Editing a nanobody against a DUF2249 domain-containing protein from Xanthomonadaceae

Target sequence: MRIRLDLRHLPPPEPMERILDALSTLAPGQWLDASTPMRPLPLWSLLGRDGFAWRLLEDAPGHARMAIWQRGDAAASVSVEASAPP

Starting nanobody (both chains are numbered sequentially): EVQLLESGGGLVQPGGSLRLSCAASGRTSGLASMGWFRQAPGKGREFVATIYRVLGVTYYGDSVKGRFTISRDNSKNTAYLQMNSLRAEDTAVYYCAAAEPSSGPVSRPSAYAYWGQGTQVTVSS

Predicted complex (target, then binder):
């Protein structure tokens, strides 16, 4: 089950804050589909540490789009693969 | 239905340290972040620090960066504010605050639905 966030219009640090809010309520089988104006590199290092998986879906000037889900959540992982670009 | 209980305030000399605690009880599973604001006489509430439950990400007000450290014990639903290198300008009532997800920028008091009663911190020779 995809939770879609488009955060490209927000100034720093608000895109990060909104992602953290969404992750705080992420349920089994859900994944976050987030668009931000820039790659959130500090976030990725923290995600790996704390049991989240992620995948970059799009990466263009002004648009980083990523999937984030709980590591080991097979339902979420399958849903991400079904929705990811080839 | 969240209650916040602060402790650790007091009188300290300049250059000293204090550690504030804020214990949350009630429906705490819905909280995204916990933090502190402070209010000196004649001033509005100033953002001090906040910590997110998820990933432990921290944010600090510019006036306290490098001197204050916020931390969280998730098993106790308790946030801590370690205040080092205290100055007279840090004298204020410190309020613990807690926010639900998507309530606004963490530096804004309006993002926080739950507030403690405040604890006085006085930095004086």
């Amino acid at each position: 089950m995809r939770i879609r966030l488009d955060l490209r219009h927000l100034p720093p640090p608000e895109p990060m804050e909104r992602i953290l809010d969404a992750l705080s309520t992420l349920a089994p089988g859900q994944w976050l589909d987030a668009s931000t104006p820039m790659r959130p590199l500090p976030l990725w290092s923290l995600l790996g540490r704390d049991g989240f998986a992620w995948r970059l879906l799009e990466d263009a000037p002004g648009h980083a789009r990523m999937a984030i889900w709980q590591r080991g959540d097979a339902a979420a992982s399958v849903s991400v693969e079904a929705s990811a670009p080839p | 239905e969240v209650q916040l209980l602060e402790s650790g305030g007091g009188l300290v000399q300049p250059g000293g340290s204090l550690r504030l605690s804020c214990a949350a009880s009630g429906r705490t599973s819905g909280l995204a972040s916990m933090g502190w604001f402070r209010q000196a006489p004649g001033k509005g509430r100033e953002f001090v620090a906040t910590i997110y439950r998820v990933l432990g990400v921290t944010y600090y007000g510019d006036s306290v960066k490098g001197r204050f450290t916020i931390s969280r014990d998730n098993s106790k639903n308790t946030a801590y504010l370690q205040m080092n290198s205290l100055r007279a300008e840090d004298t204020a009532v410190y309020y613990c605050a807690a926010a639900e997800p998507s309530s606004g920028p963490v530096s804004r008091p309006s993002a926080y639905a739950y507030w403690g009663q405040g604890t006085q911190v006085t930095v004086s020779s």

All structures and binding effects here are computational predictions, not experimental measurements.

1. What is the expected effect of V54H with L55F on binding? Prediction: A large loss. In the starting binder's CDR2, Val54 rests against target Leu23, Ser24 and Phe52, while Leu55 nestles among target Leu20, Leu46, Leu47, Asp50 and Phe52. The variant cannot be placed reliably, perhaps because two rings overfill this largely hydrophobic patch. The starting sequence remains the working design.

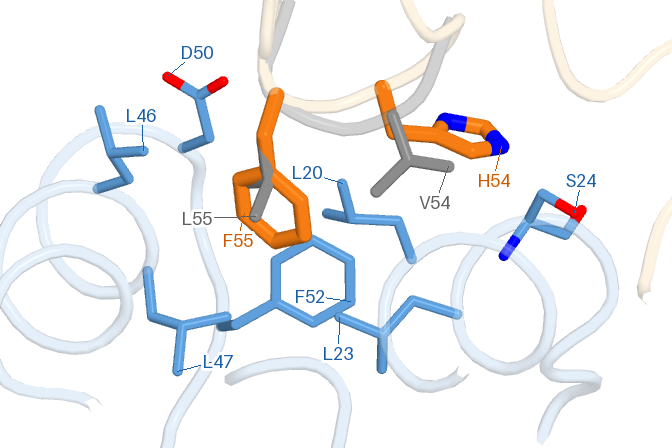
V54H and L55F overlaid on the earlier pose near target Leu20, Leu23 and Phe52, with old side chains gray, new ones orange and target residues blue. Dashes in these pictures mark polar contacts in a single prediction; the text follows the consensus of the predictions, so the two can differ.

2. Which binds more tightly, the working design or a variant with L55Y and V57L? Prediction: The working design, by far. Binder Val57 shares target Leu20 with Leu55, and enlarging both leaves no dependable binding mode. Crowding is again plausible, though either edit could be responsible.

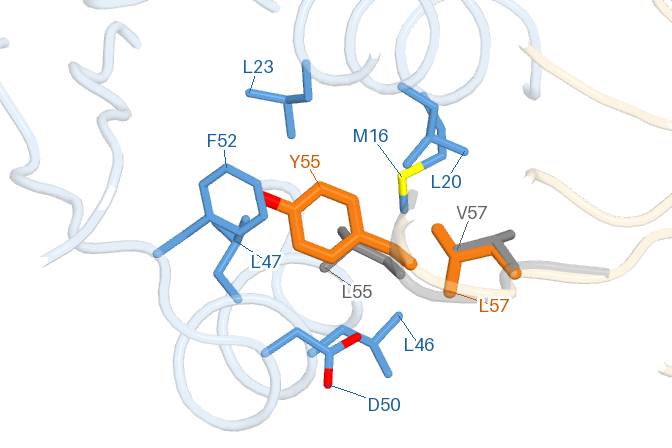
L55Y and V57L overlaid on the earlier pose near target Leu20, Leu46 and Phe52.

3. Is A32L worth synthesizing for tighter binding? Prediction: No, it probably binds far worse. Ala32, in the binder's CDR1, only grazes target Asp21 and Ser24. This edit alone makes the pose uncertain, suggesting that the gap beside these polar residues is too small for leucine.

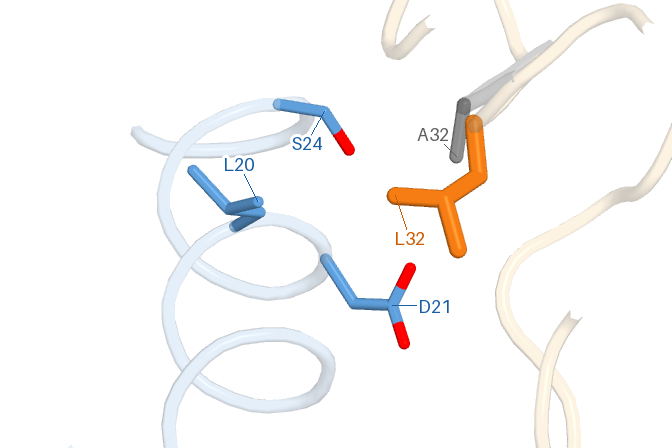
A32L overlaid on the earlier pose near target Leu20, Asp21 and Ser24.

4. Does R53I with L55A help or hurt binding? Prediction: It hurts greatly. Binder Arg53 hydrogen-bonds to the backbone of target Ser24, which an isoleucine side chain cannot do, and alanine would fill little of the space Leu55 occupies. No trustworthy pose emerges, so both explanations remain inferences.

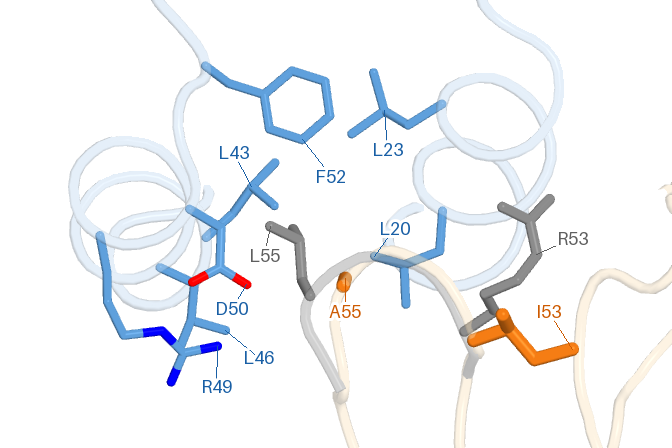
R53I and L55A overlaid on the earlier pose near target Leu20, Leu46 and Phe52.

5. How should P101N with S102T, in CDR3, affect binding? Prediction: It should weaken it. Binder Pro101 lies against target Asp21 and Thr25, whereas asparagine reaches only Asp21. Thr102 keeps serine's backbone hydrogen bond to Asp21 and adds one from its side chain, but binder Leu55 loses target Leu47. The extra bond apparently fails to repay the lost packing.

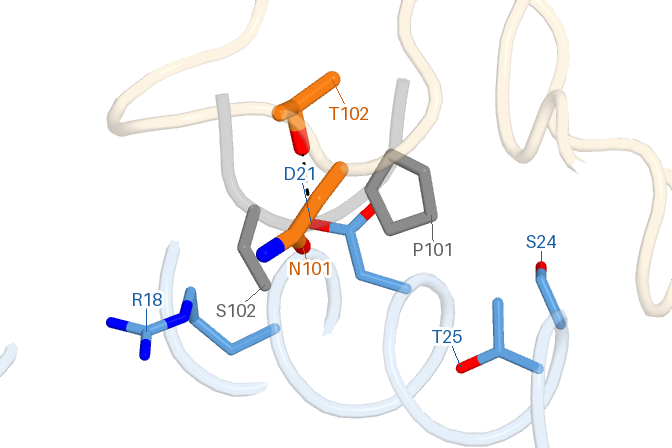
P101N and S102T near target Arg18, Asp21 and Thr25.

6. Compare a variant carrying Y52F and S103K with the working design: which binds more tightly? Prediction: The variant, which becomes the working design. Binder Phe52 keeps tyrosine's packing against target Glu17 and Leu20 but gives up its hydrogen bond to the Glu17 backbone. Neither serine nor lysine at binder position 103 holds a steady contact. The contacts do not explain the gain, and neither edit can claim it alone.

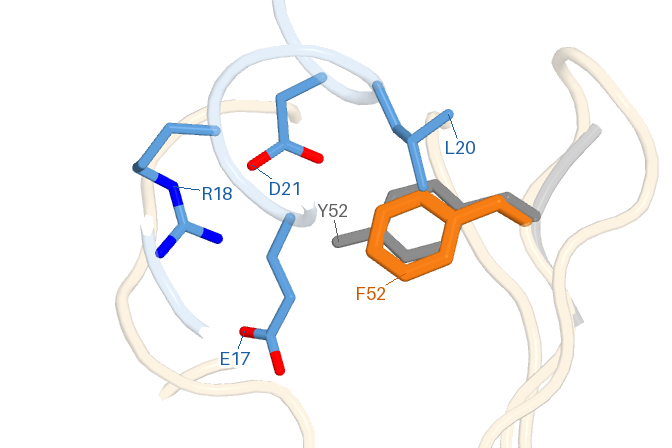
Y52F near target Glu17, Leu20 and Asp21.

7. Would G104E be worth making for tighter binding? Prediction: Yes, likely so, and it joins the working design. Binder Glu104 makes the same backbone hydrogen bond to target Arg18 that glycine did. A negative charge near that arginine, or a less flexible loop, might help, but no new contact shows why.

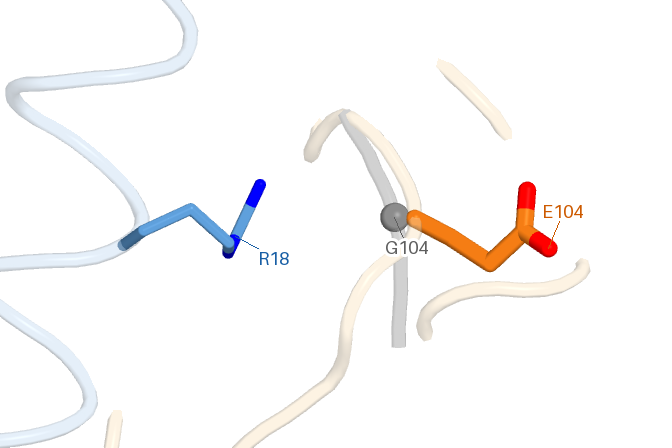
G104E beside target Arg18.

8. Do V57P and S102R together hurt or help? Prediction: They hurt binding badly. Binder Pro57 adds target Met16 and Leu46 to valine's contact with Leu20. However, Ser102, whose backbone now bonds to target Arg18 and Asp21, gives way to an arginine that merely brushes them. The backbone bond from binder Glu104 to Arg18 also passes to Lys103. Disturbed CDR3 anchoring may outweigh the added packing, or proline may strain CDR2.

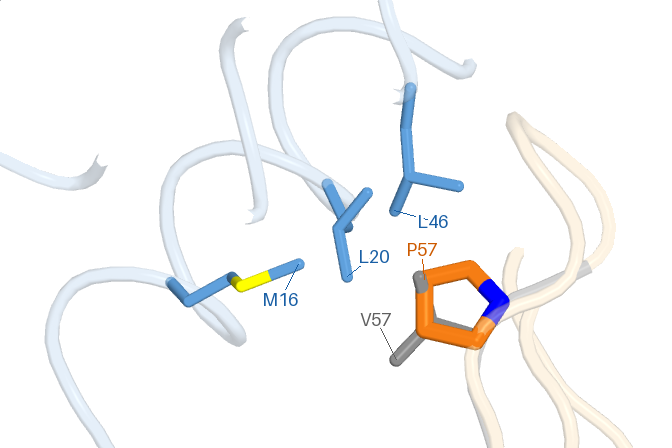
V57P near target Met16, Leu20 and Leu46.

9. What effect is expected from F52Y with P105R? Prediction: Weaker binding. Binder Arg105 keeps proline's contact with target Glu14, reaches Pro13 and forms a salt bridge with Glu17. Meanwhile, binder Tyr52 touches Leu20 but loses phenylalanine's contact with Glu17. That loss, or a loop loosened by removing proline, may cost more than the bridge returns.

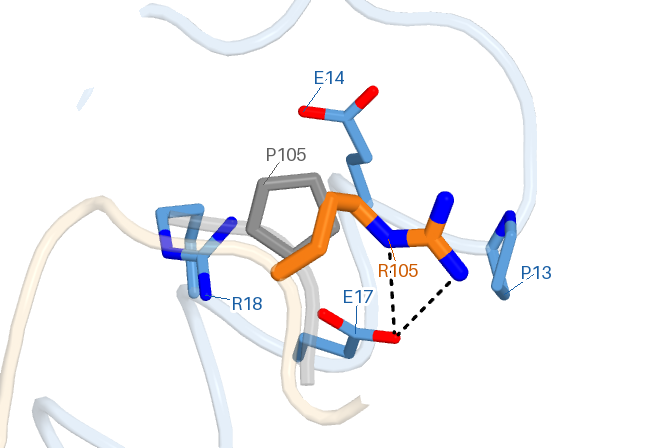
P105R near target Pro13, Glu14 and Glu17.

10. Which holds the target more tightly, the working design or its P105Y and V106P variant? Prediction: The working design, by a wide margin. Binder Pro105 sits against target Glu14, and Val106 both touches Glu17 and bonds to it through the backbone. The variant finds no convincing pose. Proline has no backbone NH to donate, so it may break that bond, though the bulky tyrosine could also interfere.

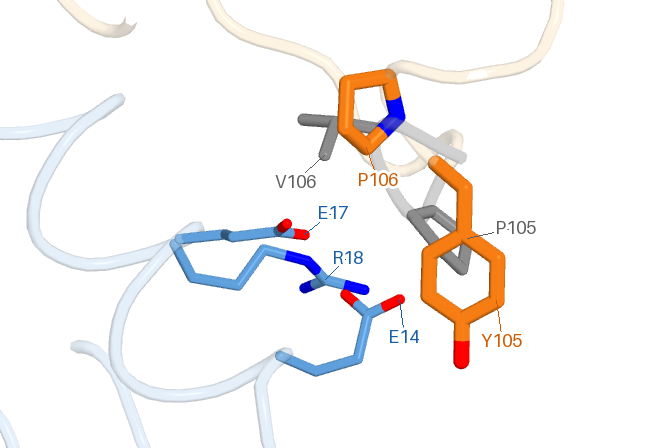
P105Y and V106P near target Glu14, Glu17 and Arg18.

11. Does F52L with K103A merit synthesis as a tighter binder? Prediction: No, it probably binds worse. Binder Leu52 keeps target Glu17 but loses Leu20, and the pose shifts. Where Lys103 skimmed target Arg18, Ala103 makes a backbone bond to His9. Binder Arg53 and Val54 leave target Ser24 for backbone bonds to Asp21, and Val54 trades Leu23 for Leu20. The ring at binder position 52 may help hold CDR2 in register.

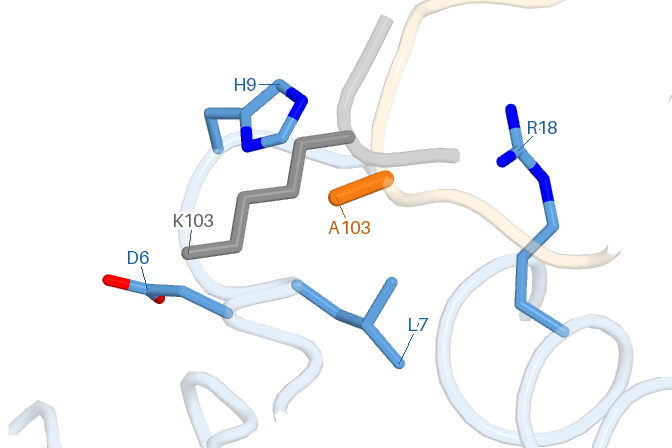
K103A near target His9 and Arg18, with the old binder overlaid on the new pose.

12. Does Y59R with V106R help or hurt binding? Prediction: It helps, and both edits enter the working design. Binder Arg59 retains tyrosine's contact with target Pro13 and replaces its packing on Glu17 with a salt bridge. Arg106 preserves valine's contacts with Glu17 and adds a salt bridge to Asp21. Binder Lys103 settles against target Arg18, while Ser102 and Glu104 lose their backbone bonds to it. Pairing with two acids on the same helix face plausibly drives the gain.

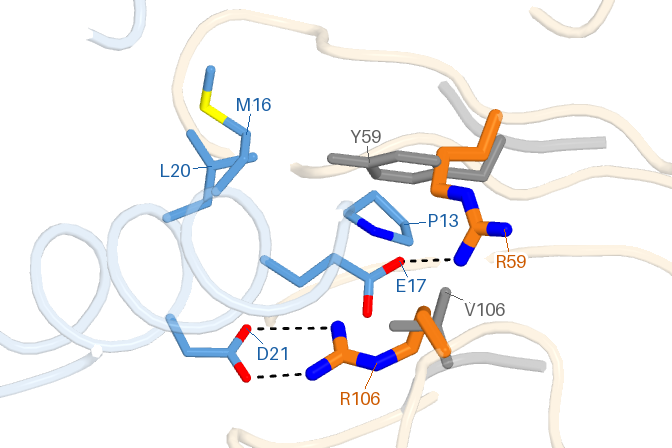
Y59R and V106R near target Pro13, Glu17 and Asp21.

13. What is R106I expected to do to binding? Prediction: Diminish it sharply. Binder Ile106 retains the backbone bond and packing with target Glu17 but cannot form the salt bridge to Asp21, which binder Ala32 now touches. This single edit shows that arginine matters here, most likely for its charge and reach.

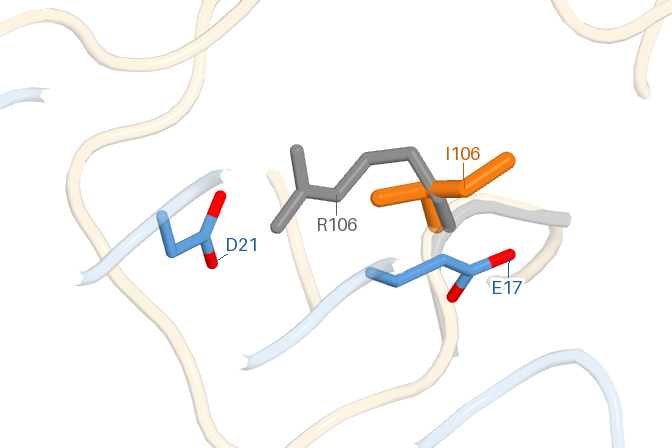
R106I near target Glu17 and Asp21.

14. Between the R53D variant and the working design, which binds more tightly? Prediction: Neither; they look about equivalent, so Arg53 stays. Binder Asp53 loses the hydrogen bond to the backbone of target Ser24 and makes no lasting contact. That bond seems dispensable, which points toward L55A as the likelier problem in step 4.

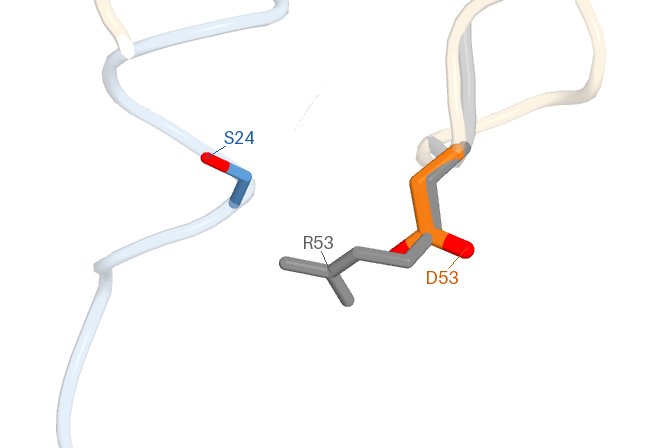
R53D beside target Ser24.

15. Is F52V with R59Y worth making for tighter binding? Prediction: No, it likely binds much worse. Binder Val52 touches target Leu20 but loses Glu17, and Tyr59 returns to packing on Pro13 and Glu17 without a salt bridge. Binder Arg53 loses its bond to Ser24, Val54 loses target Phe52, and binder Lys103 sits near the like charge of target Arg18. Lost packing and poorer charge pairing may both contribute.

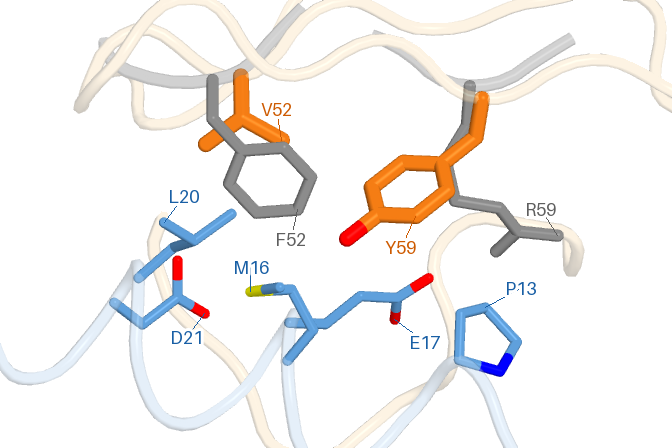
F52V and R59Y near target Pro13, Glu17 and Leu20.

16. Do F52Y and K103S hurt or help binding? Prediction: They hurt greatly. Binder Tyr52 still lies against target Glu17 and Leu20, but Ser103 scarcely reaches Arg18, where lysine was packed. That small change hardly explains so large a loss. Reversing step 6 supports the value of its two edits without separating them.

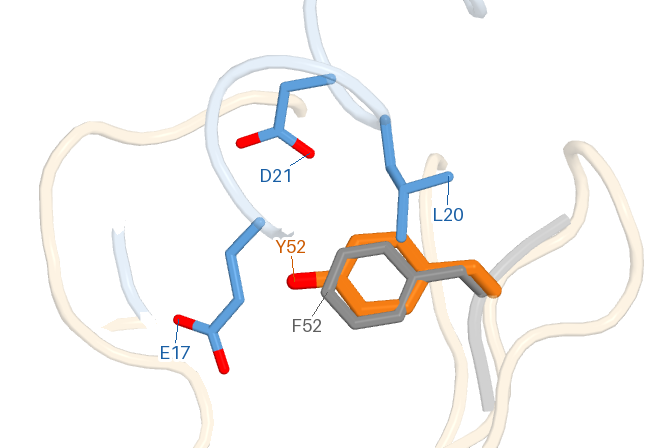
F52Y near target Glu17, Leu20 and Asp21.

The best design overall is the one from step 12, carrying Y52F, Y59R, S103K, G104E and V106R. It has a confidently modelled interface and is predicted to bind far better than the start.

Final sequence: EVQLLESGGGLVQPGGSLRLSCAASGRTSGLASMGWFRQAPGKGREFVATIFRVLGVTRYGDSVKGRFTISRDNSKNTAYLQMNSLRAEDTAVYYCAAAEPSKEPRSRPSAYAYWGQGTQVTVSS

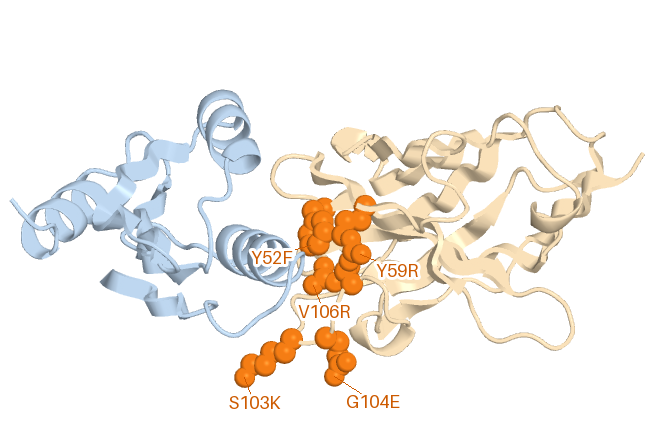
The whole final complex, with the target pale blue, the binder pale orange and side chains that differ from the start as orange spheres.

The predictions favor a binder that covers the target's hydrophobic patch and pairs with the acids beside it. In CDR2, Val54, Leu55 and Val57 supply modest aliphatic side chains for target Leu20, Leu23, Leu46, Leu47 and Phe52, while the binder's own Phe52 spans Glu17 and Leu20. Positive charge is favored at binder position 106, facing Asp21, and probably at 59, facing Glu17. In CDR3, the favored arrangement keeps Pro101 and Ser102 at target Asp21, Lys103 against Arg18 and Pro105 against Glu14, along with Glu104, whose benefit is unexplained. Binder position 53 tolerates even a charge reversal.

The predictions argue against leucine at binder position 32 and isoleucine at 106. On the weaker evidence of paired edits, they also discourage rings or alanine at 55, replacing the binder's Phe52, and moving prolines into or out of the contact loops. An added hydrogen bond or salt bridge is no assurance of better predicted binding when existing packing is lost.